Changing a nanobody against bacterial TsaE

The target is TsaE, a bacterial protein that helps make the tRNA modification threonylcarbamoyladenosine. The site lies along a helix near the start of the chain and the strands beside it, where aromatic and aliphatic side chains sit among charged ones.

Target sequence: MEWTSNSPDETRFLGTQLLRDFPELKVICLYGSLGSGKTCFVKGIGEALGIEAGLIKSPTFTHLFEYQTKVRILYHFDFYRQEELGSFDWDWWNELLGRDNDLLVVEWADRIFSYLPENRLDVRFISGKNQERKLEFKFLP

Starting nanobody: QVQLQESGGGLVQAGGSLRLSCAASGSSISNDNAGWYRQAPGKQREFVAISSGGTAAYAGSVKGRFTISRDNAKNTVYLQMNSLEPEDTAVYYCNVFRRLEQYWGQGTQVTVSA

Co-folded model of the target and the binder:
Amino acid sequence: MEWTSNSPDETRFLGTQLLRDFPELKVICLYGSLGSGKTCFVKGIGEALGIEAGLIKSPTFTHLFEYQTKVRILYHFDFYRQEELGSFDWDWWNELLGRDNDLLVVEWADRIFSYLPENRLDVRFISGKNQERKLEFKFLP
Amino acid sequence: QVQLQESGGGLVQAGGSLRLSCAASGSSISNDNAGWYRQAPGKQREFVAISSGGTAAYAGSVKGRFTISRDNAKNTVYLQMNSLEPEDTAVYYCNVFRRLEQYWGQGTQVTVSA
């Protein structure tokens, strides 16, 4: 499935609607170049969970931000920086995948493809002209 | 399946106001993002406003002049347009995004004379 967004606000509200429509989602994987709208989309997901959009920032340098809500913990991963993957705790990652009602959102998910669960949503961001963004959605399996 | 019907367009002088309505039928839209887009002749459709739960966002060109709102009991989305300018002349479309599908109305013409 494919959608075109022409503004950051549209991209953010696509994220809000996605989680309202599919509250059972456990793992959302985001693919796209720097500045393609991935973090903006995560802000929308966070808003659906009651997290103020201004609190959600790219974890490019920290790899992870956790956001506690009343019902779920949002784990916002960013694997842009490959040089630190060797020290990453993959046992803990697998433990998170086994927990109920946590939501994992993974930017630069292609960098960790072999660690991704089979049951996930893939969202591919393709930058267009100006503020145009093309989003492709694929539910897996 | 949801159907959308816009109304409230017309001719207005610059500086004037209009209120657009988008009536939804077929199912409730209370849990959906709903928005307004517009298309001037010879131009691409552009974002105007979107409502998501209790929050809203606006295109920069209309911020401070336009207000989106909802009446869930009437299954209706509104666009209050104040301080209208000739550049606001366009066909205005209501939009609902649900389960990765977009639903559009047929549009209502807004014409702002100098």
């Amino acid at each position: 499935m494919e959608w075109t967004s022409n503004s950051p606000d549209e991209t953010r509200f696509l994220g809000t609607q996605l989680l309202r429509d599919f509250p059972e989602l456990k793992v959302i994987c985001l693919y796209g170049s720097l500045g393609s709208g991935k973090t903006c989309f995560v802000k929308g997901i966070g808003e659906a969970l009651g997290i103020e959009a201004g609190l959600i920032k790219s974890p490019t340098f920290t790899h992870l931000f956790e956001y506690q809500t009343k019902v779920r913990i949002l784990y916002h991963f960013d694997f842009y920086r490959q040089e630190e993957l060797g020290s990453f705790d993959w046992d803990w990652w697998n433990e998170l995948l086994g927990r109920d009602n946590d939501l994992l959102v993974v930017e630069w998910a292609d960098r960790i493809f072999s660690y991704l669960p089979e049951n996930r949503l893939d969202v591919r961001f393709i930058s267009g002209k100006n503020q145009e963004r093309k989003l492709e959605f694929k539910f897996l399996p | 399946q949801v159907q959308l019907q816009e109304s409230g367009g017309g001719l207005v002088q610059a500086g004037g106001s209009l209120r657009l309505s988008c009536a939804a039928s077929g199912s409730s839209i209370s849990n959906d993002n709903a928005g307004w887009y517009r298309q001037a002749p010879g131009k691409q459709r552009e974002f105007v406003a979107i409502s998501s739960g209790g929050t809203a966002a606006y295109a920069g060109s209309v911020k401070g002049r336009f207000t989106i709102s909802r009446d869930n009991a009437k299954n209706t989305v509104y666009l209050q347009m104040n301080s209208l300018e000739p550049e606001d002349t366009a066909v205005y479309y209501c939009n609902v995004f649900r389960r990765l599908e977009q639903y559009w109305g047929q549009g209502t013409q807004v014409t702002v004379s100098a």

Numbering runs sequentially along each chain and follows no antibody scheme. The structures, and whether each change helps or hurts binding, are computed predictions that no measurement has confirmed.

At the start, the nanobody's CDR1 and CDR2 loops meet the helix around target Phe13, its framework touches target Glu10, and CDR3 covers target Trp3, Asp21 and Phe22. Each step modifies the reference, meaning the best design so far, and is compared with it.

What happens with N31A in CDR1 and R98F in CDR3?

Result: The pair is predicted to weaken binding, and the starting design remains the reference. Binder Asn31 only grazes target Gln17 and Arg20, as binder Arg98 does target Asp21. The variant cannot be placed reliably, and such faint contacts do not explain the loss.

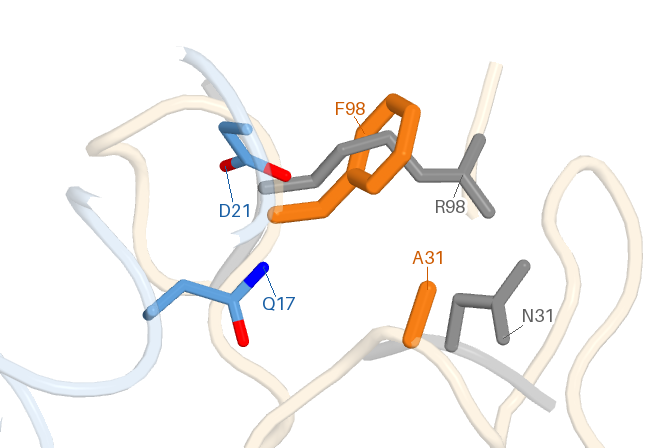
N31A and R98F, with old side chains gray, new ones orange, and target Gln17 and Asp21 blue. Here and below, any dashes link polar atoms that lie close in one sampled model; the text counts only contacts that most of the models share.

How do R99H and L100I fare in CDR3?

Result: They come out behind in the prediction and are dropped. Binder Arg99 hydrogen-bonds with target Asp21, while binder Leu100 nestles among target Met1, Phe22, Phe137 and Phe139. No dependable model of the variant emerges. Histidine's shorter reach or isoleucine's branch near the backbone could spoil the fit.

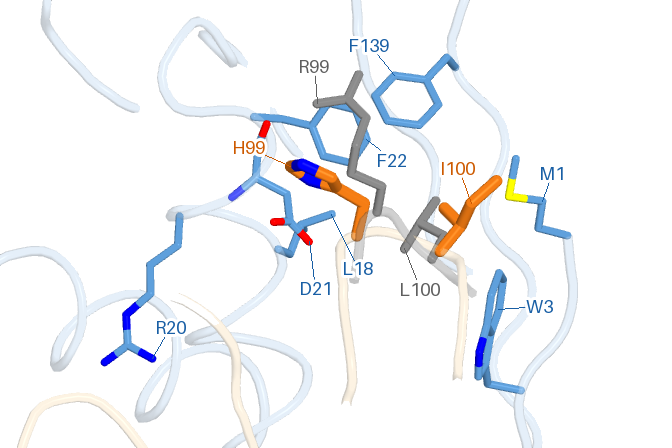
R99H and L100I overlaid on the reference pose, near target Met1, Asp21, Phe22 and Phe139.

What if L100I comes with S52R in CDR2?

Result: This variant also scores below the reference, which stands. Binder Ser52 lies against target Phe13 and hydrogen-bonds to target Arg20, so an arginine there might meet charge repulsion. The new arrangement is uncertain, however, and L100I could equally be responsible.

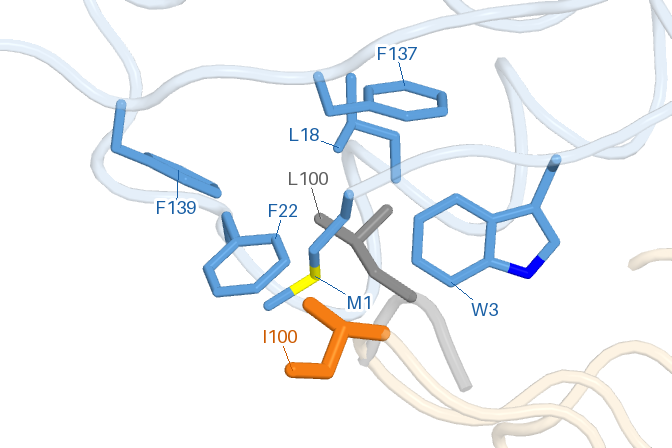
L100I superimposed on the reference pose, among target Met1, Phe22, Phe137 and Phe139.

What do F97W and Q102N do in CDR3?

Result: They are predicted to strengthen binding greatly, and both enter the reference. Binder Phe97 rests on target Trp3, Leu14 and Gln17; the larger Trp97 keeps Trp3 and Leu14 and reaches target Glu10 and Phe13. Binder Asn102 touches target Trp3, as the glutamine does. The broader ring or the shorter amide may help, but this step cannot separate them.

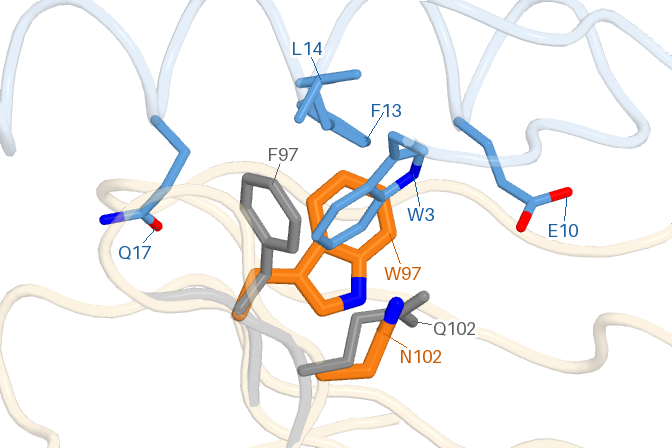
F97W and Q102N with target Trp3, Glu10, Phe13, Leu14 and Gln17.

What follows from N33F in CDR1 and S52Y in CDR2?

Result: The variant is predicted to bind far worse and is set aside. Binder Asn33 hydrogen-bonds to the backbone of target Phe13 and, like binder Ser52, to target Arg20. Aromatic rings may sacrifice these bonds and crowd the helix, though there is no trustworthy pose to show it.

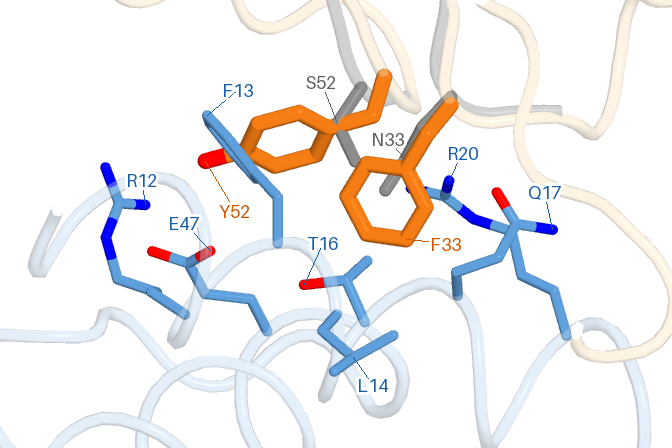
N33F and S52Y laid onto the reference pose, beside target Phe13, Thr16, Gln17 and Arg20.

And N33L with S52N, at the same positions?

Result: The modelled interface improves, and this becomes the reference. Binder Leu33 gives up asparagine's side-chain hydrogen bonds, lies against target Phe13, Leu14 and Gln17, and keeps its backbone bond to Gln17. Binder Asn52 stays on target Phe13 and bonds through its backbone to target Arg20. Meanwhile, binder Trp97 trades target Glu10 and Phe13 for Phe137. Nonpolar cover on the helix may be worth more than the lost bonds.

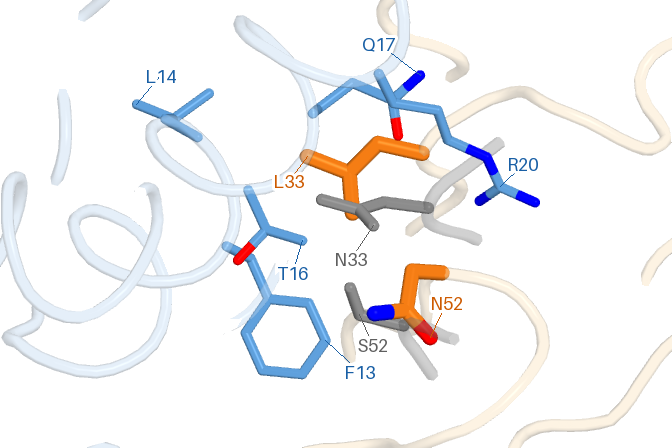
N33L and S52N with target Phe13, Leu14, Gln17 and Arg20.

What does W97T do alone in CDR3?

Result: It comes out ahead in the prediction and is carried forward. Binder Trp97 spreads over target Trp3, Leu14, Gln17 and Phe137, whereas Thr97 touches only Trp3 but hydrogen-bonds to it. Binder Asn102 also gains a hydrogen bond to target Trp3, and binder Leu100 reaches target Leu18. The smaller residue may let its neighbours settle closer.

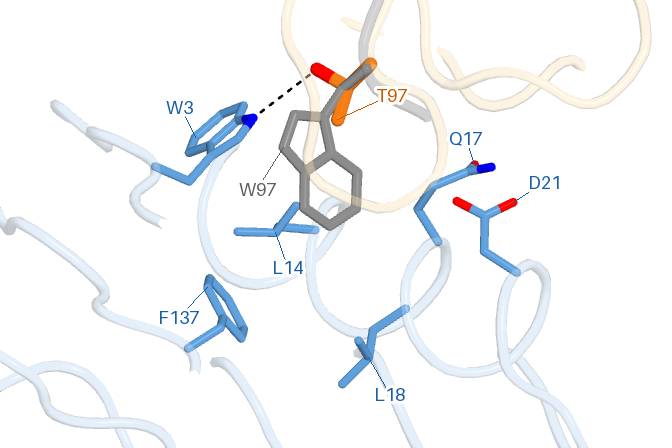
W97T with target Trp3, Leu14, Gln17, Leu18 and Phe137.

How do D32N in CDR1 and N52Y in CDR2 compare?

Result: They score far below the reference and are discarded. Binder position 32 remains at the fringe of the site. Tyr52 extends from target Phe13 to Thr16 and Gln17, and other contacts appear, but binder Ala57 loses target Phe13. The ring may disturb how CDR2 sits on the helix.

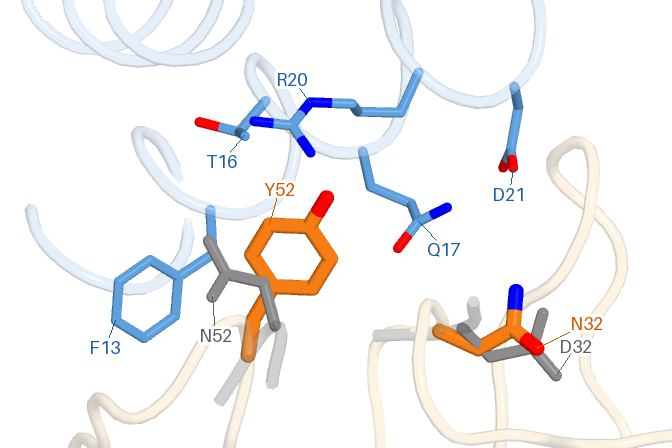
D32N and N52Y with target Phe13, Thr16, Gln17 and Asp21.

What comes of I50Q in CDR2 with T97W in CDR3?

Result: The modelled interface deteriorates sharply, so the reference holds. Binder Ile50 touches target Glu10 and Phe13, while the polar Gln50 keeps only Phe13. Tryptophan regains its broad contacts, but the hydrogen bonds to target Trp3 vanish, and binder Leu100 leaves target Leu18. Undoing W97T probably explains part of the loss, and I50Q may add to it.

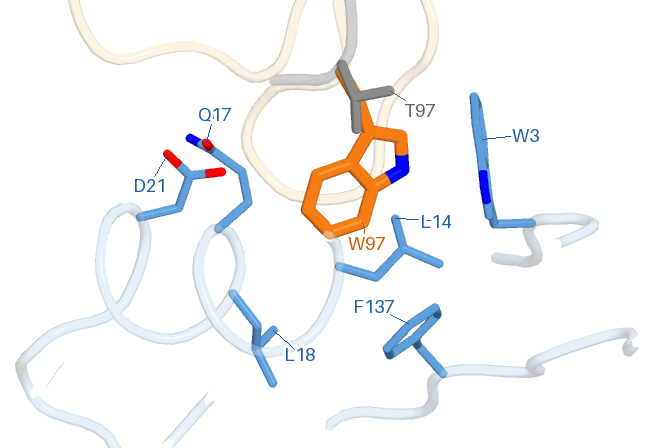
T97W with target Trp3, Leu14, Gln17, Leu18 and Phe137.

What about D32N with L100F in CDR3?

Result: Predicted binding weakens, and neither change is kept. Binder Phe100 gains target Leu14 but loses target Phe139, while binder Asn32 only brushes the helix. Hydrogen bonds appear elsewhere, yet the one from binder Leu33's backbone to target Gln17 disappears. A flat ring may suit this hydrophobic patch less well than leucine.

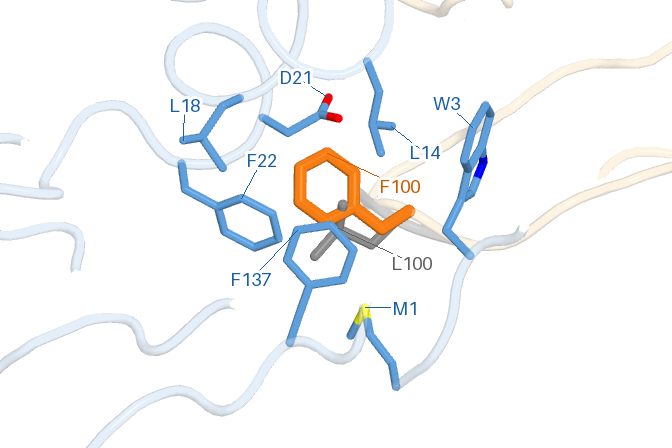
L100F among target Met1, Leu14, Leu18, Phe22 and Phe137.

Where do T55F in CDR2 and R99L in CDR3 lead?

Result: The variant falls far behind in the prediction, leaving the reference as it is. Binder Thr55 hardly meets target Phe13, but binder Arg99 is closely engaged with target Asp21 and Phe22. Removing a positive charge beside that aspartate is a plausible cost, although the variant's placement is unresolved.

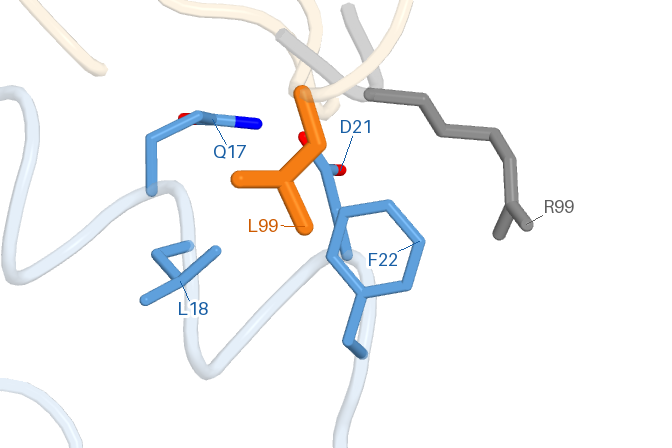
R99L overlaid on the reference pose, with target Gln17, Leu18, Asp21 and Phe22.

What is the effect of D32E and L33A in CDR1?

Result: They are predicted to weaken binding greatly and are dropped. Binder Asp32 makes little contact, whereas Leu33 covers target Phe13 and Gln17. The variant has no reliable pose, but alanine is probably too short to provide that cover.

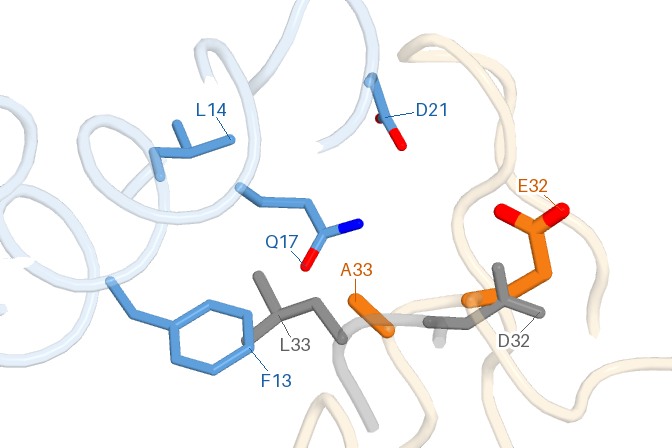
D32E and L33A with target Phe13, Leu14, Gln17 and Asp21.

What does L33N, a return to the starting residue, do alone?

Result: It scores below the reference, so Leu33 stays. Binder Asn33 hydrogen-bonds to target Gln17, Arg20 and the Phe13 backbone, but lacks leucine's packing against Phe13. Farther off, binder Ile50 loses target Glu10, binder Leu100 loses target Leu18, and binder Thr97 no longer bonds to target Trp3. The added polar bonds apparently do not repay these losses.

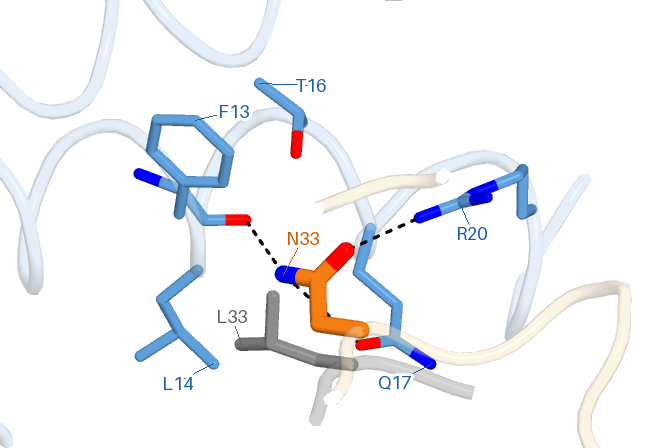
L33N with target Phe13, Leu14, Gln17 and Arg20.

How does N52Y fare by itself in CDR2?

Result: The variant is predicted to bind much worse, and Asn52 is retained. The binder's asparagine rests on target Phe13, while the tyrosine variant cannot be positioned with confidence. This change alone suffices for a large predicted loss, which suggests that room here is limited.

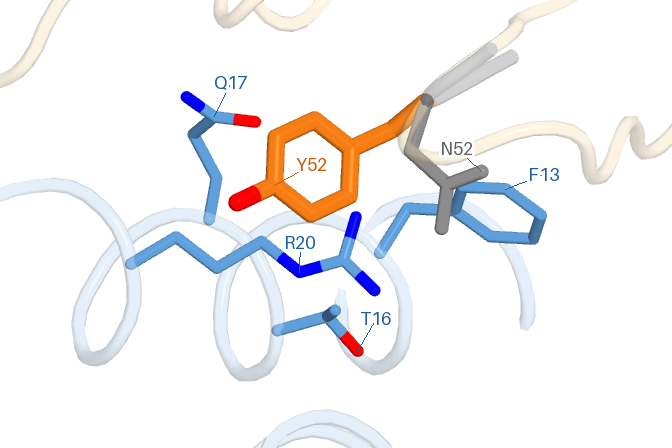
N52Y laid onto the reference pose, beside target Phe13, Thr16, Gln17 and Arg20.

What if L33N is paired with A34V in CDR1?

Result: The modelled interface deteriorates, and the reference is unchanged. Neither alanine nor valine at binder position 34 makes lasting contact with the target. Binder Asn33 again hydrogen-bonds along the helix, and the same contacts of binder Ile50, Thr97 and Leu100 disappear, pointing to L33N as the likely cause.

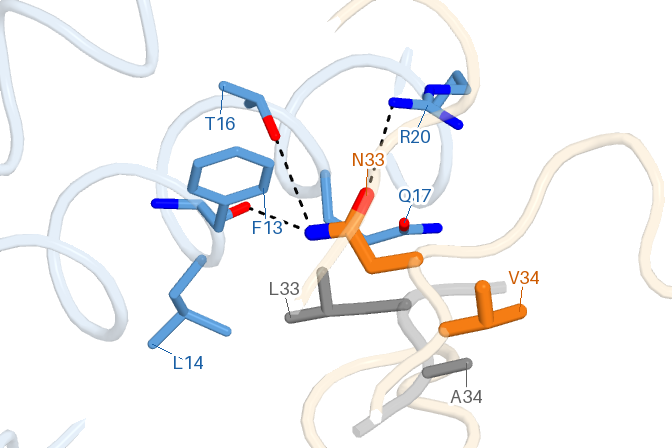
L33N and A34V with target Phe13, Thr16, Gln17 and Arg20.

What happens with R99Y alone in CDR3?

Result: It comes out far behind in the prediction, so Arg99 stays. Binder Tyr99 still lies against target Asp21 and Phe22, and its backbone still bonds to Asp21. Missing are arginine's hydrogen bond to the Asp21 backbone and its positive charge, which packing alone seems unable to replace.

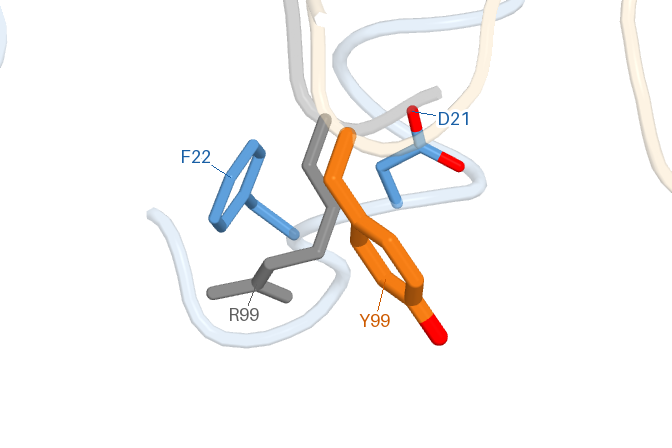
R99Y with target Asp21 and Phe22.

What do D32K in CDR1 and R99S in CDR3 do together?

Result: The pair scores far below the reference and is not adopted. Binder Asp32 only skims target Gln17, while serine lacks the reach and charge that binder Arg99 brings to target Asp21. Losing arginine is the likelier cause, but without a dependable structure the lysine's part is unknown.

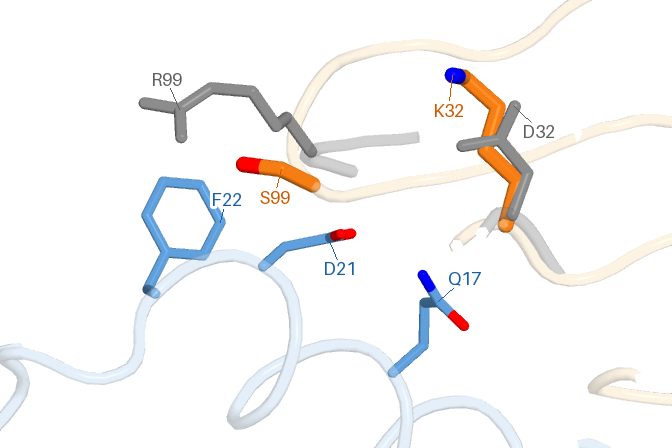
D32K and R99S superimposed on the reference pose, near target Gln17, Asp21 and Phe22.

The best design overall is the reference established by W97T. It differs from the start by N33L, S52N, F97T and Q102N, has a confidently modelled interface, and is predicted to bind far better.

Final nanobody: QVQLQESGGGLVQAGGSLRLSCAASGSSISNDLAGWYRQAPGKQREFVAISNGGTAAYAGSVKGRFTISRDNAKNTVYLQMNSLEPEDTAVYYCNVTRRLENYWGQGTQVTVSA

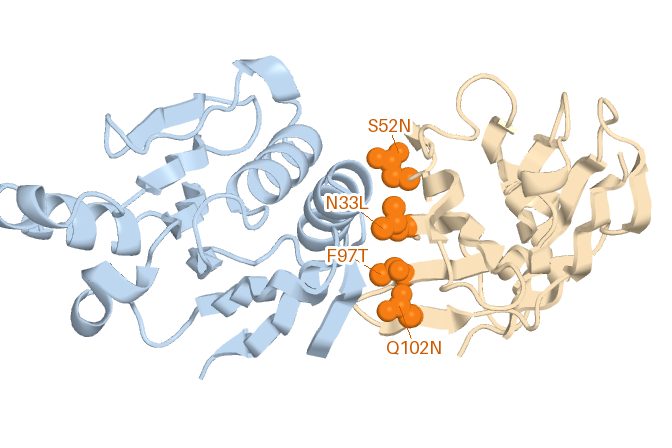
The whole final complex, with the target pale blue, the binder pale orange and the side chains that differ from the start as orange spheres.

Along the target helix, the predictions favor compact packing around Phe13. Leucine at binder position 33 does better than asparagine despite offering no side-chain hydrogen bonds, and binder Ile50, Ala57 and a modest residue such as Asn52 complete the cover. Framework Tyr37 and Phe47, never varied, hold target Glu10.

In CDR3, the predictions favor arginine at 99 against target Asp21, and leucine at 100 in the patch formed by target Met1, Leu18, Phe22, Phe137 and Phe139. Small polar side chains, Thr97 and Asn102, supply hydrogen bonds to target Trp3. The predictions argue against tyrosine at binder position 52, tryptophan in place of Thr97 and giving up Arg99. Less certainly, since these changes appear only in pairs, they also disfavor alanine or phenylalanine at 33 and replacing Ile50 or Leu100.